User: The target is a bacterial protein described as the cytotoxic translational repressor of a toxin-antitoxin stability system.

Its sequence is: MSYEVKIKKKVARRLKKLPVNVQKLLFLLIEDLKADGPIQKSWSNFSPLGDDIFHCHLNYRYVACWTHRQGEIEIEVYYVGSREKAPY

The starting binder, a 125-residue nanobody, is: EVQLVESGGGVVQPGGSLRLSCAASGFTLGDYIMYWYRQAAGIERELIAAISGGGSIVYVDSVKGRFTISRDNSENTMYLQMNSLRAEDTGLYYCARQLGADDPGPPEGGELVSWGQGTLVTVSS

Co-folded model of the target and the binder:
């Protein structure tokens, strides 16, 4: 079963402002989330941040955070940005 | 031990083609996100192509349509077919494997990958 990935509007508005290679890394992550779900151990520093909340590092400076409630097909990416400003 | 060995670099005229190989050992290549990076003189390494464990592929715009990333899981090898080469494609080409959740982190400021040693591509008339 594949998953549906949505990107929070605030994140979507910022995507073009990210470095181009970060945008490409985010695309790969979104495709992996669609195919394999919220658990992404092949991505660096992947870990749960709390119930239904997950993150990984895209590169040294940038991280992505997403949510997924068990039993649902929807995953929401709610943060892509600098590690220093991450909401955790 | 994780090891990545690039080969296939050389000198080629503009418009020519080269095929790079990245032989992997110490891990199953198809289980990881794999990258090709290149480094021109005086410039930081830049991502040019990637393939995920599930087979999703990205390219940067400057190589899209000219370069093709692929892998052969039975040979534990990744490839980069480079066509329509240009002088700006000159540089050291590195393959790289994504560091996963259980891998040690890289040195401060580095990309989150394990690197090969590189293979030199020179596009010159």

What is the site like?

Model: It combines a helical stretch, where target L25, F27 and L28 lie among charged residues, with a loop from Q40 to F46 and a patch from H57 to Y60. Numbering runs sequentially along each chain, with no antibody scheme. However plausible, all structures and binding effects here are computed rather than measured.

User: Binder G109, in CDR3, only grazes target Y60. How is binding affected by G109K?

Model: It isn't, really, in the prediction, so the starting design remains the current lead. Lysine lies against Y60, but that extra contact apparently adds little.

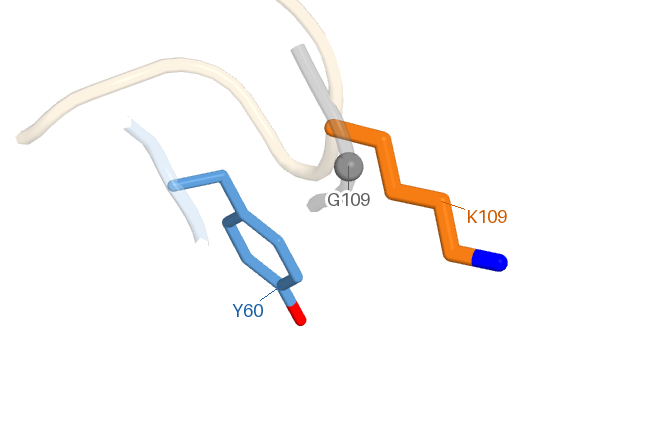
G109K beside target Y60, with the old residue gray, the new side chain orange and target residues blue. The close-ups each come from a single predicted structure, whose polar contacts are dashed; the text follows the consensus of the predictions, so the two can differ.

User: Binder S52, in CDR2, hydrogen-bonds to target D32. Is the S52W candidate an improvement over the current lead?

Model: No, it is a large predicted step backward, so serine stays. The candidate cannot be placed reliably on the target. Tryptophan probably lacks room where a small hydroxyl meets the carboxylate.

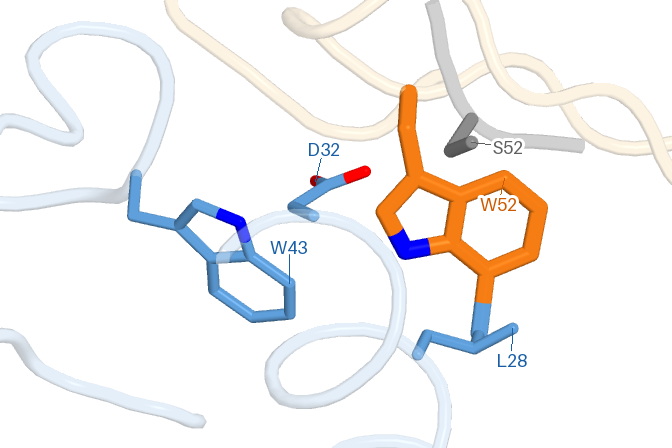
S52W with target L28, D32 and W43.

User: Binder G110, in CDR3, brushes target Y60. Evaluate G110F against the current lead.

Model: It probably matches the lead and is not kept. Phenylalanine also makes only glancing contact with Y60, so the rings seem not to stack usefully.

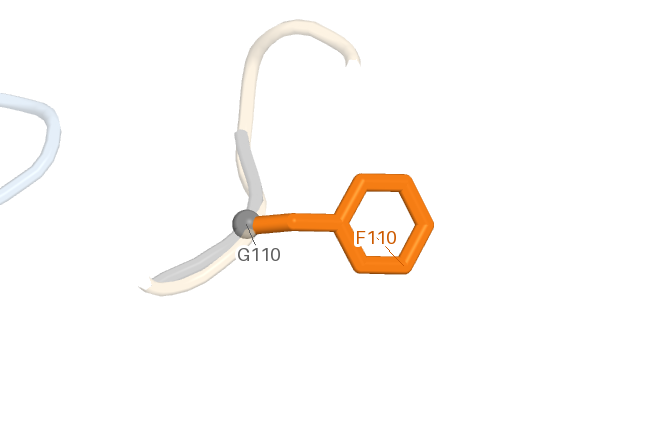
G110F, with no target residue near enough to draw.

User: Binder E108, in CDR3, rests against target Y60. Is E108D likely to strengthen binding?

Model: No, it is probably neutral, and glutamate stays. The shorter aspartate has no lasting contact with the target, which suggests that touching Y60 from here is worth little.

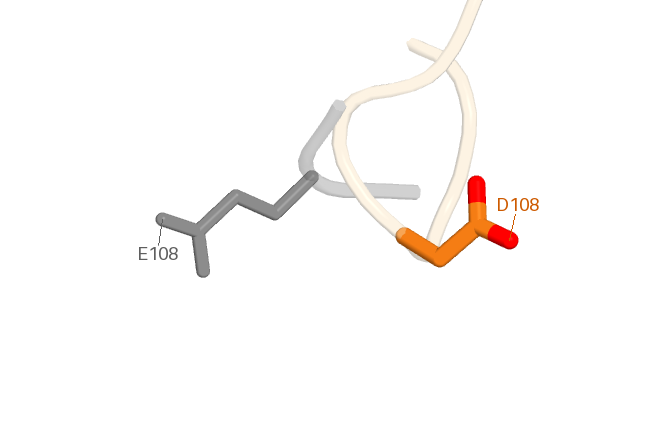
E108D, with the old binder laid onto the new pose and no target residue close enough to show.

User: Binder A101, in CDR3, forms backbone-to-backbone hydrogen bonds with target K41 and W43. Does binding survive A101W intact?

Model: Yes, predicted binding is intact but no better, so alanine stays. Tryptophan keeps those bonds and leans against target K41 and F46. Main-chain pairing needs no particular side chain, which may explain the tolerance.

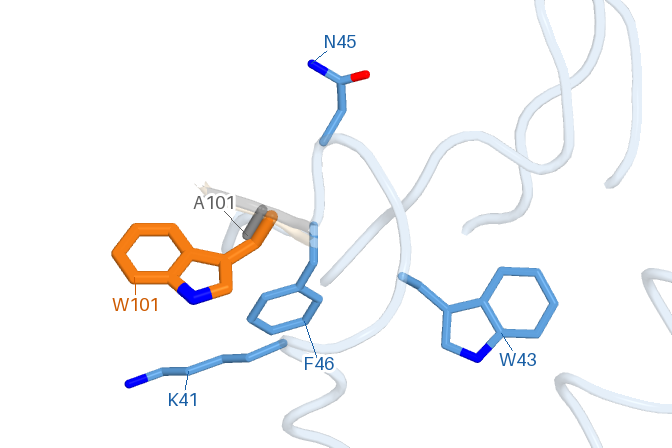
A101W with target K41, W43, N45 and F46.

User: Back at binder E108, which lies against target Y60, how is binding affected by E108M?

Model: Hardly at all, as modelled, and the lead is unchanged. Methionine finds no consistent target contact. Together with aspartate, it suggests that neither glutamate's length nor its charge matters much.

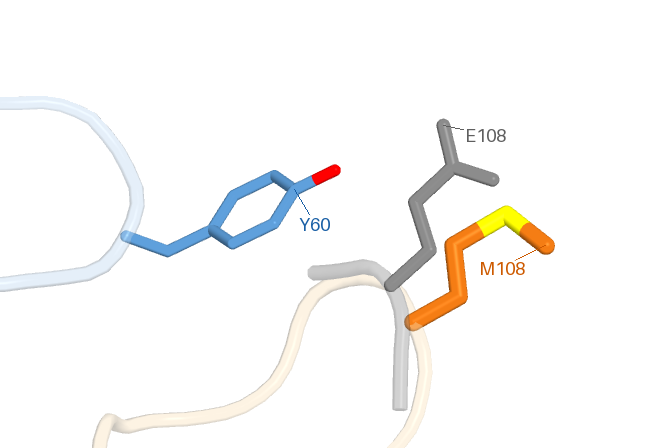
E108M with target Y60.

User: Binder G54, in CDR2, has no stable contact with the target. Is the G54S candidate an improvement?

Model: Yes, it is a predicted improvement and becomes the current lead. Serine hydrogen-bonds to target D32, already the partner of binder S52. A carboxylate can accept several hydrogen bonds, so another small donor plausibly secures CDR2 against the helix.

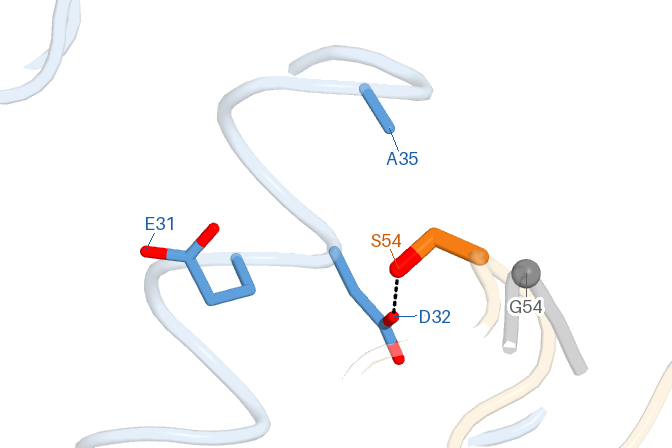
G54S with target E31, D32 and A35.

User: Binder V58, in CDR2, nestles against target K24, F27 and L28. Evaluate V58W against the current lead.

Model: It probably underperforms by a wide margin, so valine stays. No trustworthy bound arrangement emerges. Valine likely fits this largely nonpolar helix surface closely, leaving too little space for an indole ring.

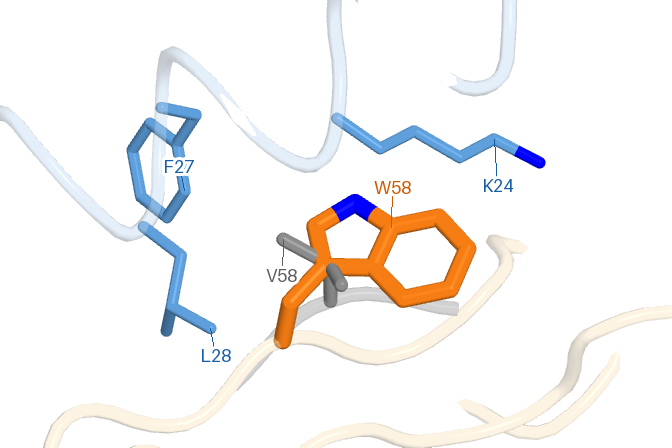
V58W with target K24, F27 and L28.

User: In the current lead, binder A101 pairs with the backbone of target K41 and W43 and also sits against K41 and F46. Is A101D likely to strengthen binding?

Model: No, it is probably neutral and is not carried forward. Aspartate merely skims K41, and the backbone bonds go. Binder I33, V58 and Y59 also lose contacts with target S42, F27 and K24, respectively. In possible compensation, binder S56 gains a hydrogen bond to target D32, and binder D61 a salt bridge to target K24.

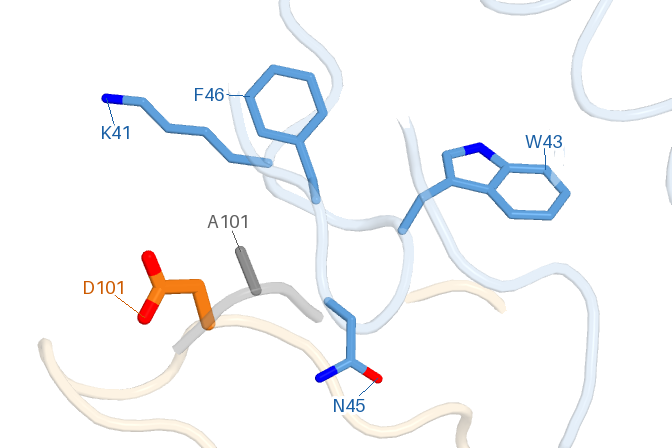
A101D with target K41, W43, N45 and F46.

User: Binder Y32, in CDR1, lightly contacts target S42. Does binding survive Y32Q intact?

Model: Yes, it is expected to hold level, and tyrosine stays. Glutamine makes no persistent contact, but there seems to be little here to lose.

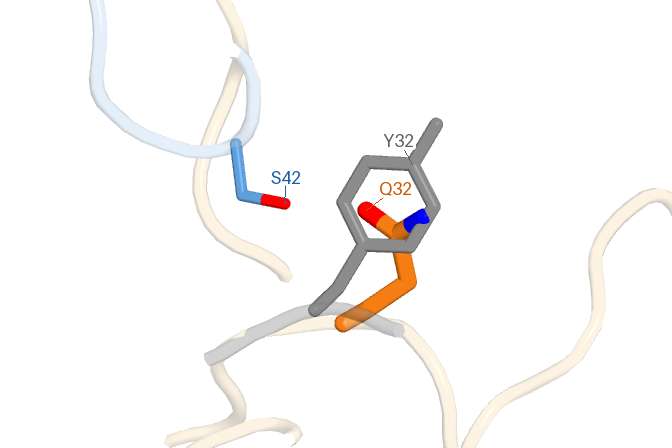
Y32Q with target S42.

User: Returning to binder S52 and its hydrogen bond to target D32, how is binding affected by S52R?

Model: Very negatively, by prediction, so the mutation is dropped. The complex has no dependable modelled structure. Arginine could in principle pair with aspartate, but this result and the tryptophan one suggest that the position needs a small residue.

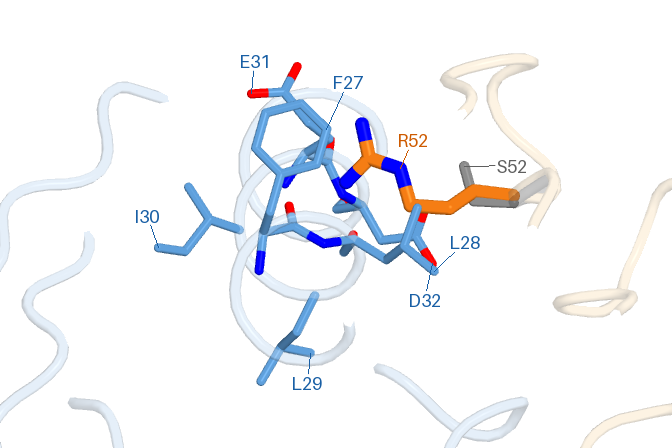
S52R laid onto the earlier design's pose, with target F27 through D32.

User: Binder G53, in CDR2, just reaches target D32. Is the G53R candidate an improvement over the current lead?

Model: Yes, it is a computed improvement, and the lead now carries G53R with G54S. Arginine lies along target D36 and forms a salt bridge with it, while binder V60 loses contact with target K24. The long, positive side chain probably helps by reaching more of this acidic patch.

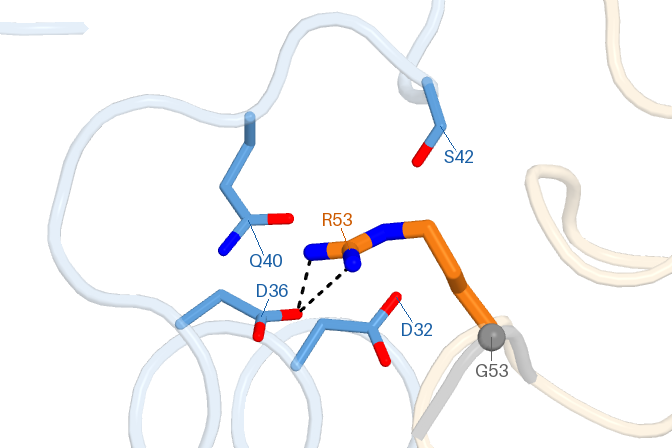
G53R with target D32, D36, Q40 and S42.

User: Binder S54 now hydrogen-bonds to target D32 through both backbone and side chain. Evaluate S54N against the current lead.

Model: It probably underperforms, so serine stays. Asparagine bonds instead to the backbone of target E31 and touches A35. Binder S52 loses its bond to D32 and its contact with target L28, and binder I33 parts from target S42. The larger amide seems to disturb the arrangement around D32.

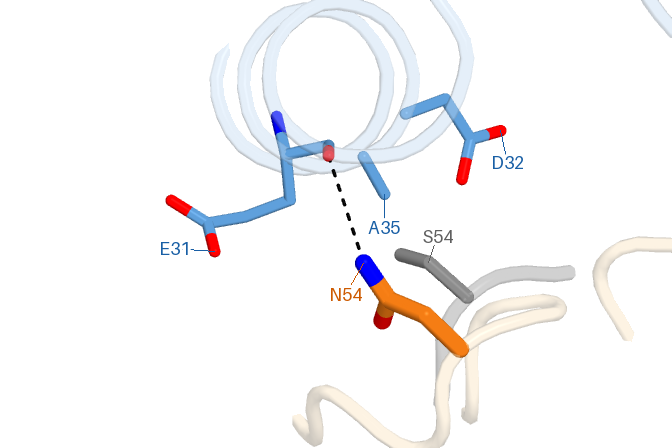
S54N with target E31, D32 and A35.

User: Binder G105, in CDR3, makes no regular target contact. Is G105L likely to strengthen binding?

Model: No, it is probably neutral, and the lead stands. Leucine brushes target S44 and N45, while binder E108 loses its hold on target Y60 and binder L112 leaves target H57. These contacts may be too peripheral to matter much.

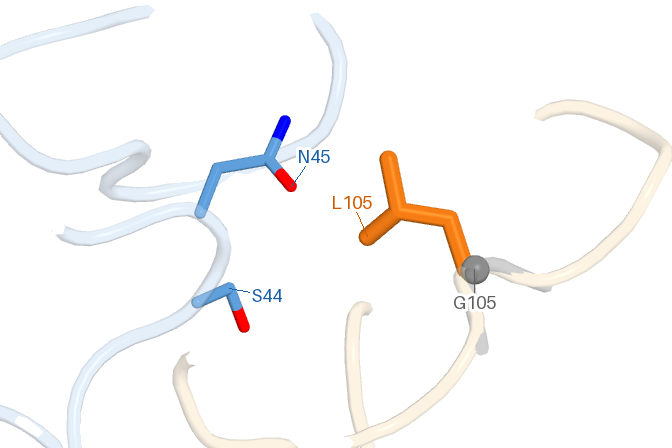
G105L with target S44 and N45.

User: Binder I33, in CDR1, sits against target S42 and W43. Does binding survive I33P intact?

Model: Yes, and it is predicted to improve, so I33P joins G53R and G54S in the current lead. Proline keeps only the W43 contact, so the contacts do not explain the gain. Its ring might hold CDR1 in a suitable shape.

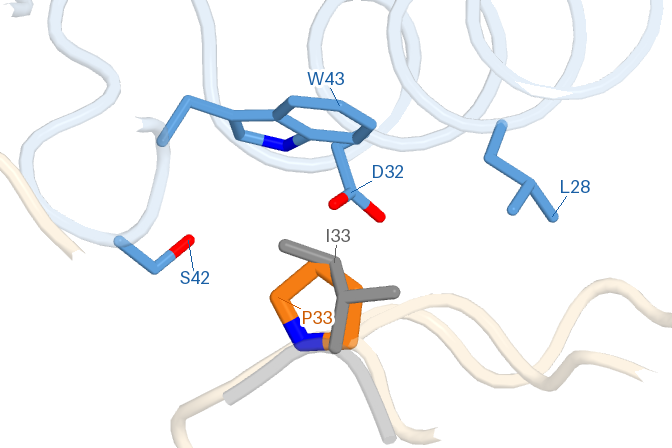
I33P with target L28, D32, S42 and W43.

User: With that proline in place, binder G105 still has no settled contact. How is binding affected by G105L now?

Model: Again there is no real predicted change, and glycine stays. Leucine only skims target S44 and N45, polar residues that probably offer it little.

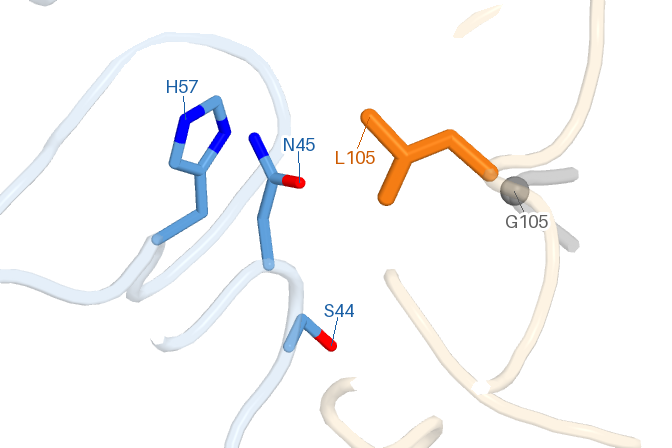
G105L with target S44, N45 and H57.

User: Binder L99, in CDR3, hydrogen-bonds through its backbone to target S44. Is the L99I candidate an improvement?

Model: No, it is predicted to be on par, so leucine stays. Isoleucine makes the same bonds, presumably because they depend on the main chain, which this conservative mutation preserves.

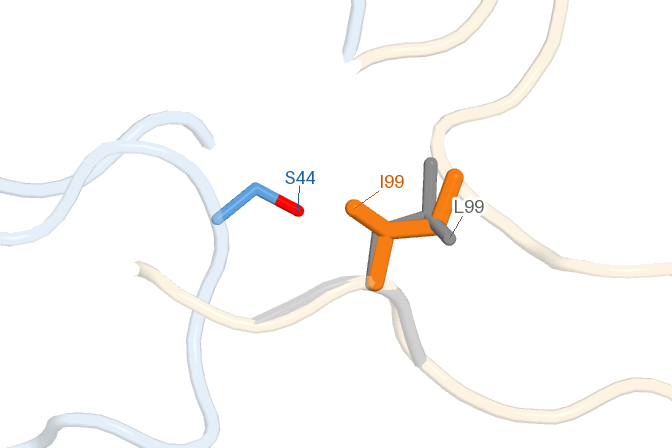
L99I with target S44.

User: Which candidate ranks highest overall?

Model: The one carrying I33P, G53R and G54S. Its predicted binding is far better than the starting design's, and its interface is modelled with confidence.

Its sequence is: EVQLVESGGGVVQPGGSLRLSCAASGFTLGDYPMYWYRQAAGIERELIAAISRSGSIVYVDSVKGRFTISRDNSENTMYLQMNSLRAEDTGLYYCARQLGADDPGPPEGGELVSWGQGTLVTVSS

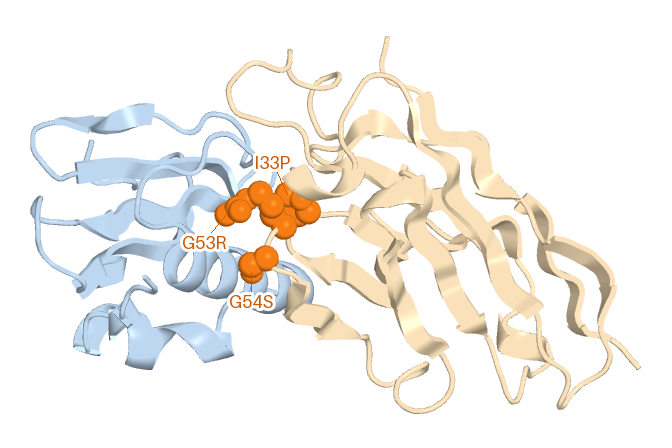
The whole final complex, with the target pale blue, the binder pale orange and the side chains from I33P, G53R and G54S as orange spheres.

User: What does this target want from a binder?

Model: The predictions favor a CDR2 that complements the acidic part of the helix: small hydrogen-bond donors at binder S52 and S54 for target D32, and a long positive side chain at binder R53 for target D36. They also favor compact nonpolar residues, with binder V58 against target F27 and L28, and binder P33 against target W43.

In CDR3, binder L99 and A101 pair with the target loop through their backbones and tolerate the replacements tried. Binder Y35 meets target L25, binder Q98 bonds to target S44, and binder L112 rests against target S44, H57 and N59, though no candidate tests those positions.

Mutations at binder 32, 105 and 108 to 110 bring no predicted gain. What the predictions warn against is bulk where the fit appears tight: asparagine at binder 54 and, above all, tryptophan or arginine at 52 and tryptophan at 58.